Reshaping a minibinder against endoribonuclease YbeY

An aspartate stands out on one face of YbeY, a bacterial endoribonuclease: a negative charge beside a hydrophobic patch of leucine, valine and phenylalanine. Here an 87-residue minibinder is modelled over that site and altered a few residues at a time. Every structure and effect described is a prediction, with no binding measurements behind it.

Target sequence: MKIWIRNRQKHIPLNLRKIRKAAQRILTELGLLEAELSLLFVDDLQIQALNRRYLHRDKPTNVLAFPMRKGEFSTLHVQLLGDLVISVETAKRQSNRFGLDEMGMIILLMVHGVLHLIGYEHEGIKKGAQEMAIKQKELFKRVKSVLEQI

Starting binder: MKLTKEEMELAKEIVRIAYHSDKKIKSPEEVKKVYEFVSFLNDRFGLDLDPDDVLGNDSDSFFILVQIAKSYINNGDFKVKVYSWDD

In silico complex, binder last:
């Protein structure tokens, strides 16, 4: 598996080593051992521009997920899931409401984003959305437990 | 037809450059592929992308180009699929 991490913001320091370990653990728990994931950490202005461009919402948000469909490159040996764009500033503001520290909030957003990249919710079925919420809760709990204990 | 097939391969090259290469600096051949794709998008879809912005240290412009390339591969258009927390 490969985790590409880019940090384009200077407002809030990031522990990129812990973020990489968390992302690796998320993919491991999902059985995605050969997958590739791109993580882009930005500020509110940067994510607002993307949110406006692609979702027509002229405001910051916490995470945007840009998927790559499976099998799009039959001639490439790459299991690229796609990109996650996370506003560190929005994550910090929301962390207290979720009862999390900043790292915990970033992990939650990565879990949520990865589930979108692998196709949770895309089937347009109410059961699919419910399954995503259950999976997100279980996966987040397991990833946090592993990073804190082991 | 021929043009569509050739630009599909060009879009695949953009994605390869974005994710598969660890190079700090794009090679002259990679730069040429980026310029060709930007020119294609501007001509065919009426976009106003500046190829020098895409190659600079402004990774936002290259990020946008890569998402367009992914959408073209998937759907033959530039309608990028994006999900937020609320989706």
């Amino acid at each position: 598996m490969k985790i590409w991490i880019r940090n384009r913001q200077k407002h809030i320091p990031l522990n990129l080593r812990k973020i990489r370990k968390a992302a690796q653990r998320i993919l491991t728990e999902l059985g995605l051992l050969e997958a590739e994931l791109s993580l882009l950490f930005v500020d509110d202005l940067q994510i607002q521009a993307l949110n406006r461009r692609y979702l027509h919402r002229d405001k910051p948000t916490n995470v945007l997920a840009f998927p790559m469909r499976k099998g799009e490159f039959s001639t490439l040996h790459v299991q690229l899931l796609g990109d996650l764009v996370i506003s560190v500033e929005t994550a910090k503001r929301q962390s207290n409401r979720f009862g999390l520290d900043e790292m915990g909030m970033i992990i939650l957003l990565m879990v949520h984003g990865v589930l979108h990249l692998i196709g949770y919710e895309h089937e347009g079925i109410k059961k699919g959305a419910q399954e995503m919420a259950i999976k997100q809760k279980e996966l987040f709990k397991r990833v946090k437990s592993v990073l804190e204990q082991i | 037809m021929k043009l569509t097939k050739e630009e599909m391969e060009l879009a695949k090259e953009i994605v390869r450059i974005a994710y598969h290469s660890d190079k700090k600096i794009k090679s002259p051949e990679e730069v040429k592929k980026v310029y060709e794709f930007v020119s294609f998008l501007n001509d065919r879809f009426g976009l106003d992308l500046d190829p020098d912005d895409v190659l600079g240290n402004d990774s936002d412009s290259f990020f946008i180009l890569v998402q367009i390339a992914k959408s073209y591969i998937n759907n033959g258009d530039f309608k990028v699929k994006v999900y937020s927390w609320d989706d």

The aspartate is the target's D83. It accepts hydrogen bonds from Y19 in the binder's first helix and Q67 in its fourth, and forms a salt bridge with binder K70. The binder's F63 covers the adjacent patch, while its C-terminal tail runs along the target to a pocket that holds binder W85. Each variant is made from the best design so far, the template, and compared with it.

The first variant, S59A+K81S, is inferior by the score. In helix 4, A59 rests against target R8, which the serine only grazed. In the tail, S81 settles on target P67 in place of the lysine's scattered light touches. These contacts do not explain the decline.

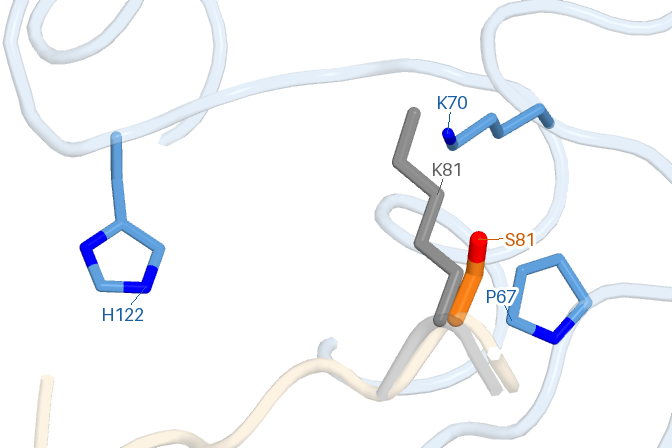
K81S near target P67 and H122, with the old side chain gray, the new one orange and target residues blue. Here and below, any dashes link polar atoms that lie close in one sampled model; the text counts only contacts that most of the models share.

D60A+Y83A is predicted to bind more weakly. Helix 4 loses the salt bridge from D60 to target R8. In the tail, A83 keeps the backbone hydrogen bond with target A65 but no longer reaches P67 as the ring did. Either loss could be responsible.

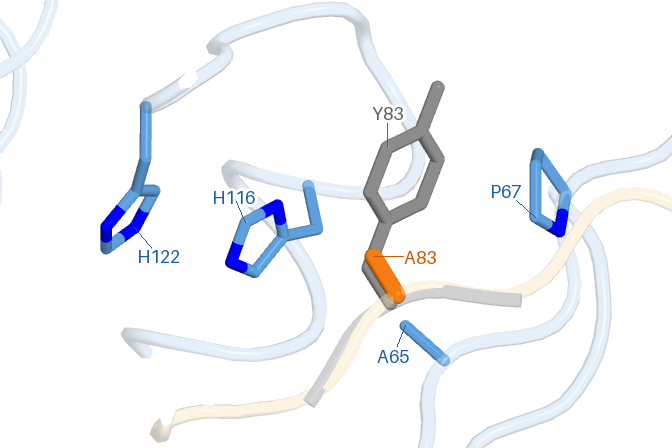
Y83A beside target A65, P67 and H116.

Y19K+D86N is far less likely to bind, by the model, which cannot place it reliably. The tail's D86 had no lasting contact, whereas Y19 lay against target S38 and L80 and bonded to D83. Losing that ring is the likelier cause, since a flexible lysine offers no comparable flat surface.

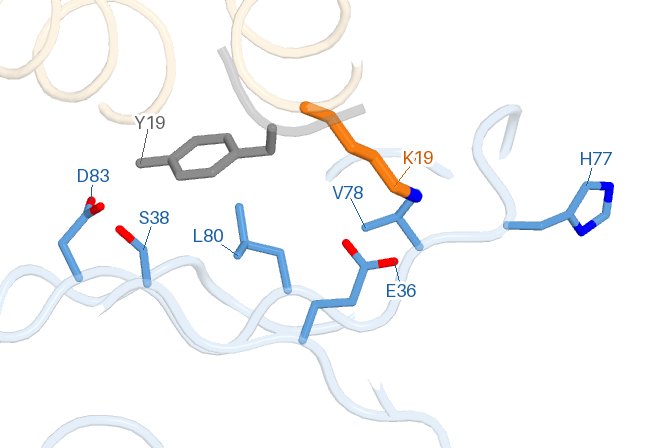
Y19K, overlaid on the template's pose, near target S38, L80 and D83.

With Y19W+Q67D, the predicted damage is large, and the binding position becomes uncertain. Both original side chains donated hydrogen bonds to target D83. An aspartate at binder position 67 would instead bring like charges together, a plausible penalty.

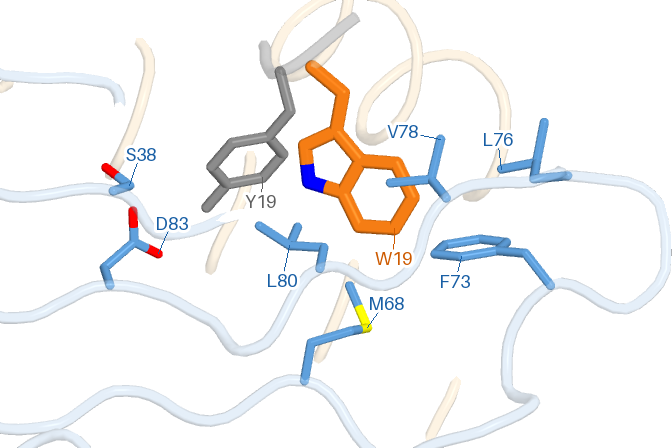
Y19W, superimposed on the template's pose, among target S38, F73, L80 and D83.

K70H+I73Y+Y83H+D87W is far inferior by the score and yields no trustworthy complex. It removes the binder's charged partners for target D83 and R57, and alters side chains that rested on target F73, P67 and H116. The missing salt bridges may matter, but the effects cannot be separated.

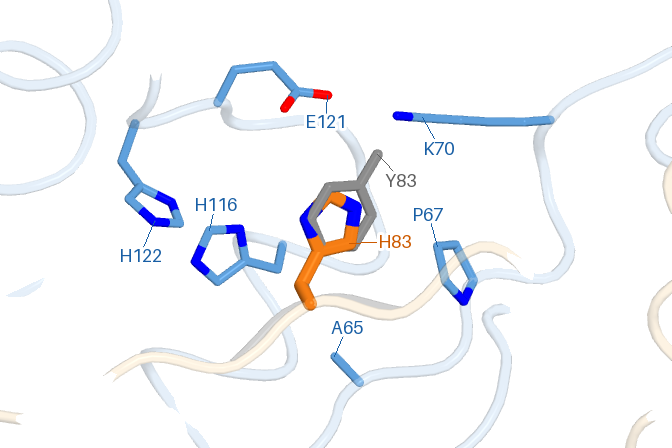
Y83H with target P67, H116 and E121.

For D60R+F63Y+Y83V+D87N, the model predicts much weaker binding and finds no dependable arrangement. The acids that paired with target R8 and R57 are gone, as is the tail's tyrosine ring. Binder position 63 also gains a hydroxyl, which may be costly to bury near target L40, L50 and V85.

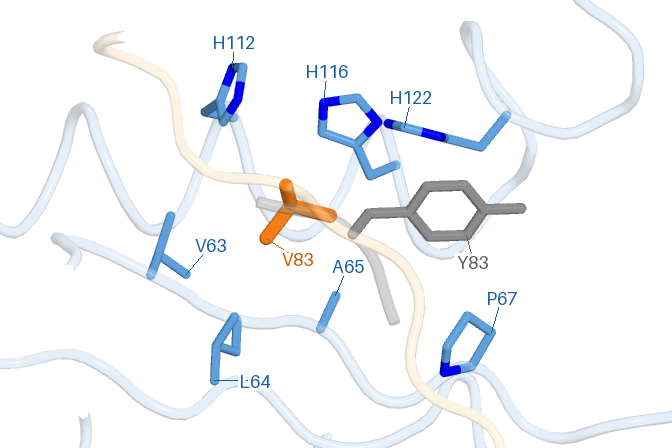
Y83V near target A65, P67 and H116.

Q67H+N74D+V80A+S84Q is predicted to be severely damaging. The original residues bonded to target D83, R69 and R57 or, in the valine's case, covered Y54 and F66. Disturbing helix and tail together may be too much, though there is no reliable structure to confirm it.

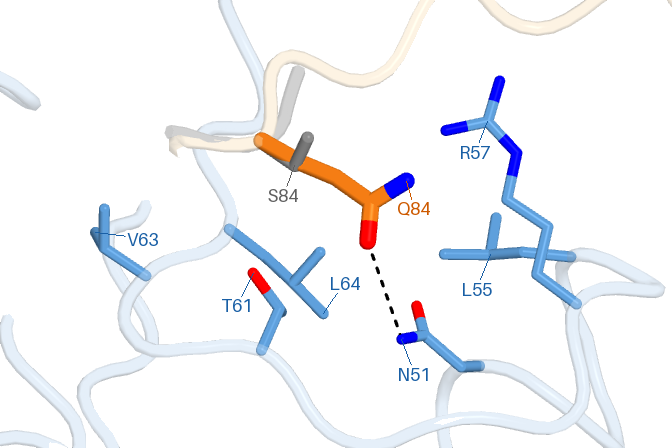
S84Q beside target L55, R57 and L64.

D60A+I73L is predicted to bind more tightly and becomes the template. A60 trades the salt bridge to target R8 for packing against Q46 and L50, while L73 only brushes target F73. Binder S59 now meets target R8 and Q46, and binder I64 reaches L50. The small alanine may let helix 4 sit closer. Its presence in the earlier, weaker pair hints that Y83A was the liability there.

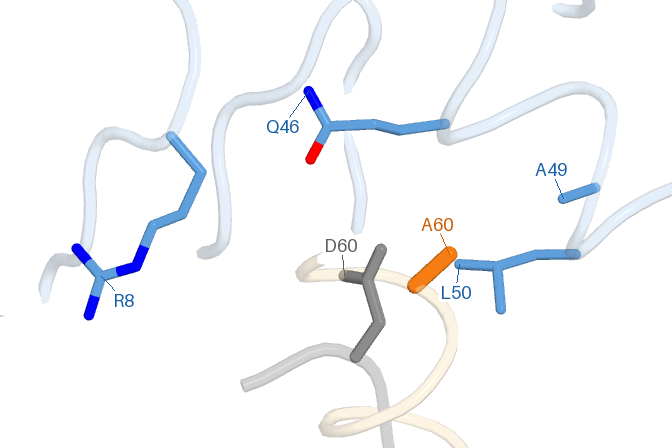
D60A facing target R8, Q46 and L50.

Against this template, N74R+W85F is inferior by the score. R74 preserves the hydrogen bond to the backbone of target R69. F85 occupies the tryptophan's pocket, lined by target F98, L108 and L109, but its backbone no longer bonds to H112. The smaller ring may fill the space less well.

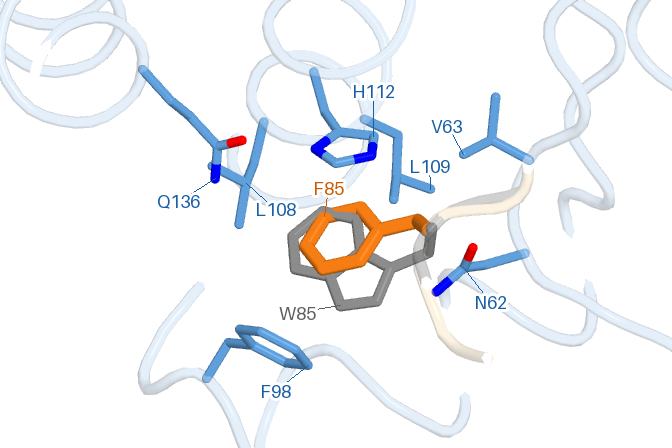
W85F among target F98, L108, L109 and H112.

V15L+Q67L is much less likely to bind, by the model. In helix 1, L15 gains contact with target F73. L67 lies against target Y54 and F66 but cannot hydrogen-bond to D83. The extra hydrophobic contact apparently fails to repay the loss of a polar partner.

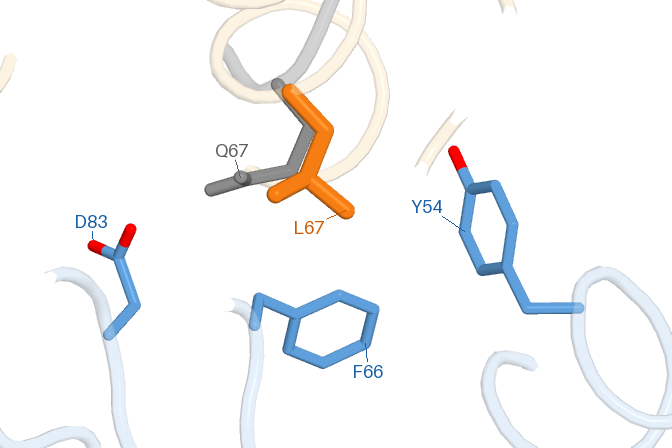
Q67L with target Y54, F66 and D83.

A60W+L73A+K79R+V80F is predicted to bind far more weakly. W60 extends to target R8, L40 and V42, but R79 loses the backbone hydrogen bond to target R69, F80 leaves target F66, and A73 has no steady partner. The bulkier residues may disturb how the binder sits.

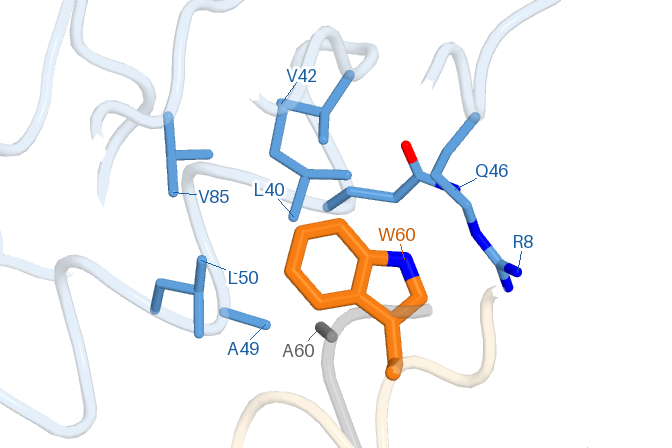
A60W among target R8, L40, V42, Q46 and L50.

Y19W+L73Y comes out far inferior by the score. Y73 finds a hydrogen bond to the backbone of target L76 and leans on H77. W19 still meets target W4 and S38, but lacks the hydroxyl that bonded to D83. This suggests that an aromatic ring alone is not enough here.

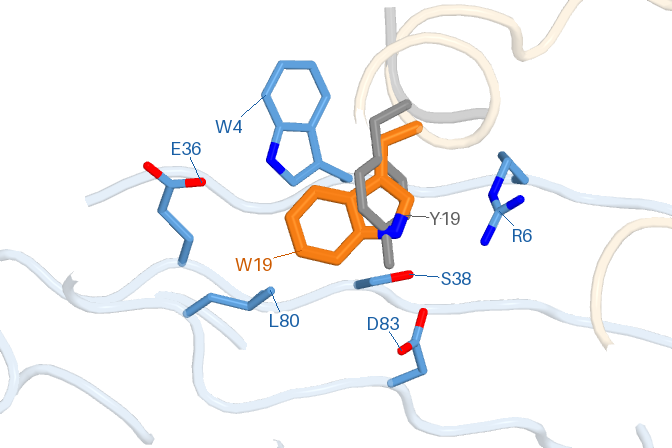
Y19W beside target W4, S38, L80 and D83.

S21D+D22N+K24G+S59A is predicted to be advantageous, and all four changes pass into the template. In the loop after helix 1, a backbone hydrogen bond from S21 to target R6 gives way to backbone bonds from D21 and N22 to R8. G24 grazes that arginine, and A59 stays against it while losing the serine's bond to target Q46. A more flexible loop without K24 may suit this basic patch. S59A also appeared in a weaker variant, so its own contribution is unclear.

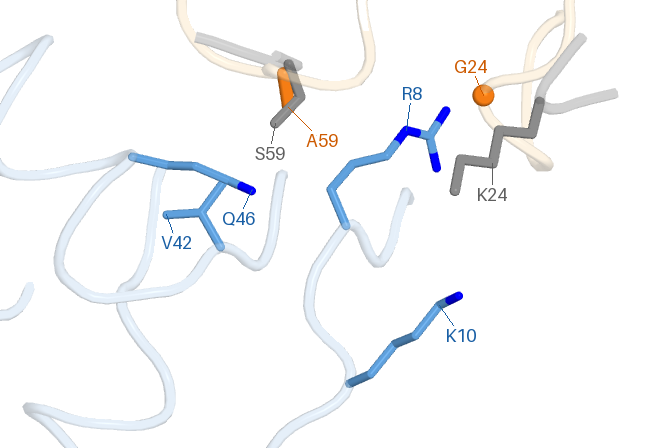
S59A and K24G near target R8, K10 and Q46.

By the model, Y19W+F63V+G76A+K81N is far less likely to bind, and no convincing complex emerges. The binder gives up the tyrosine hydroxyl directed at target D83 and the ring covering L40, L50, F66 and V85, both plausible causes. G76 had no stable contact, and K81 rested on target P67.

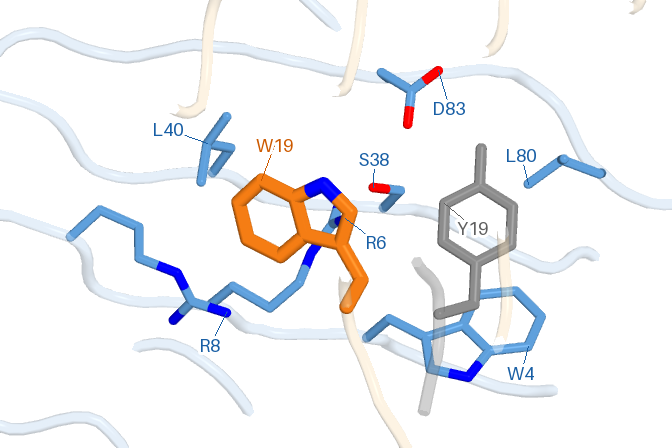
Y19W, placed on the template's pose, near target W4, R6, S38 and D83.

The prediction for K23R+S71G is weaker binding. In the loop, R23 merely shifts a light touch from target R8 to R6. G71 drops the serine's hydrogen bond to target R69, and glycine's flexibility may also loosen helix 4.

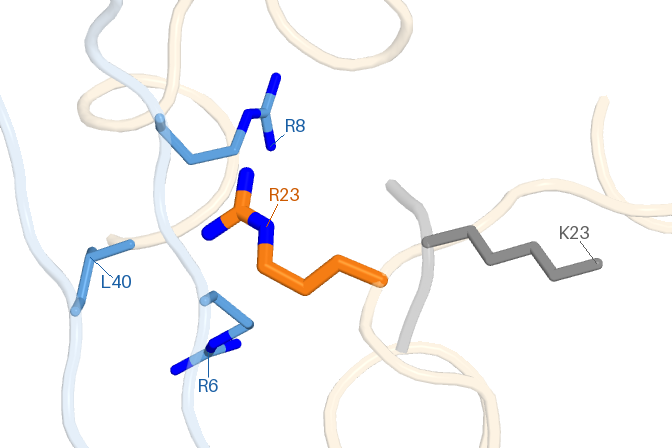
K23R near target R6 and R8, with the template overlaid on the variant's pose.

I68V+L73R is predicted to be strongly damaging. V68 loses a faint touch on target R53, while R73 makes fuller contact with target F73. Elsewhere, backbone hydrogen bonds from binder N74 and S84 to target E72 and H116 disappear, so the cost may be indirect.

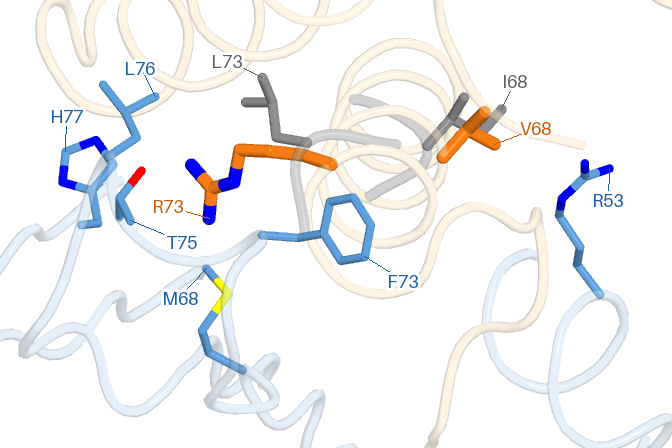
L73R and I68V with target R53, F73 and L76.

Q67I+K79E is inferior by the score. E79 retains the backbone hydrogen bond to target R69. I67 stays on target F66 but, like leucine before it, offers D83 no hydrogen bond, which probably contributes to the decline.

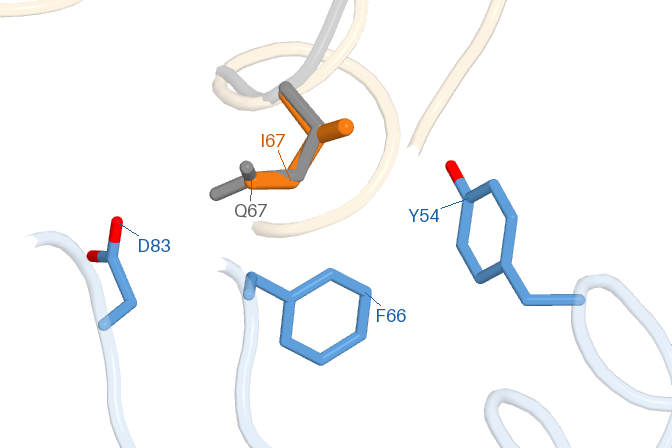
Q67I beside target Y54, F66 and D83.

The best design overall carries S21D+D22N+K24G+S59A+A60+L73, where the last two residues come from D60A+I73L. It is far superior to the starting binder by the score, and its interface is predicted with confidence.

Final binder: MKLTKEEMELAKEIVRIAYHDNKGIKSPEEVKKVYEFVSFLNDRFGLDLDPDDVLGNDAASFFILVQIAKSYLNNGDFKVKVYSWDD

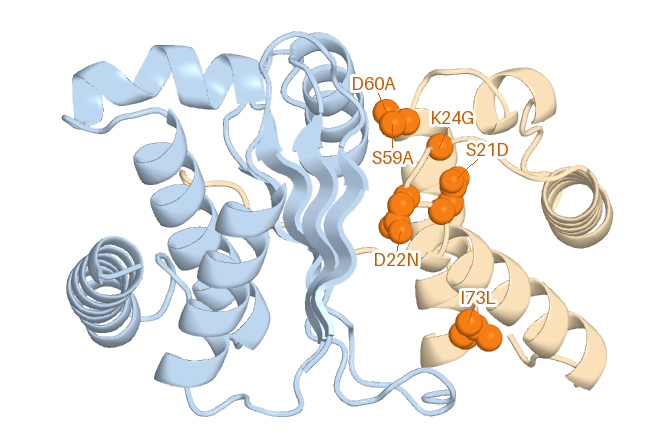
The final complex, with the target pale blue, the binder pale orange and side chains that differ from the start as orange spheres.

The predictions favor a binder that surrounds target D83 with polar partners: tyrosine at 19, glutamine at 67 and lysine at 70. Beside them, binder F63, I64, V80 and V82 supply hydrophobic cover around target L50, Y54 and F66. The tail is best served by aromatic Y83 and W85, with acidic D87 facing target R57. Small residues at binder positions 59 and 60 suit the surface around target R8, Q46 and L50, together with a loop that offers its backbone to R8.

The same predictions argue against removing hydrogen-bond donors to target D83, shrinking the binder's aromatic anchors, or putting tyrosine or arginine at binder position 73. Added bulk that wins new contacts often accompanies weaker predicted binding. Since every variant combines changes, these preferences for individual positions remain inferences.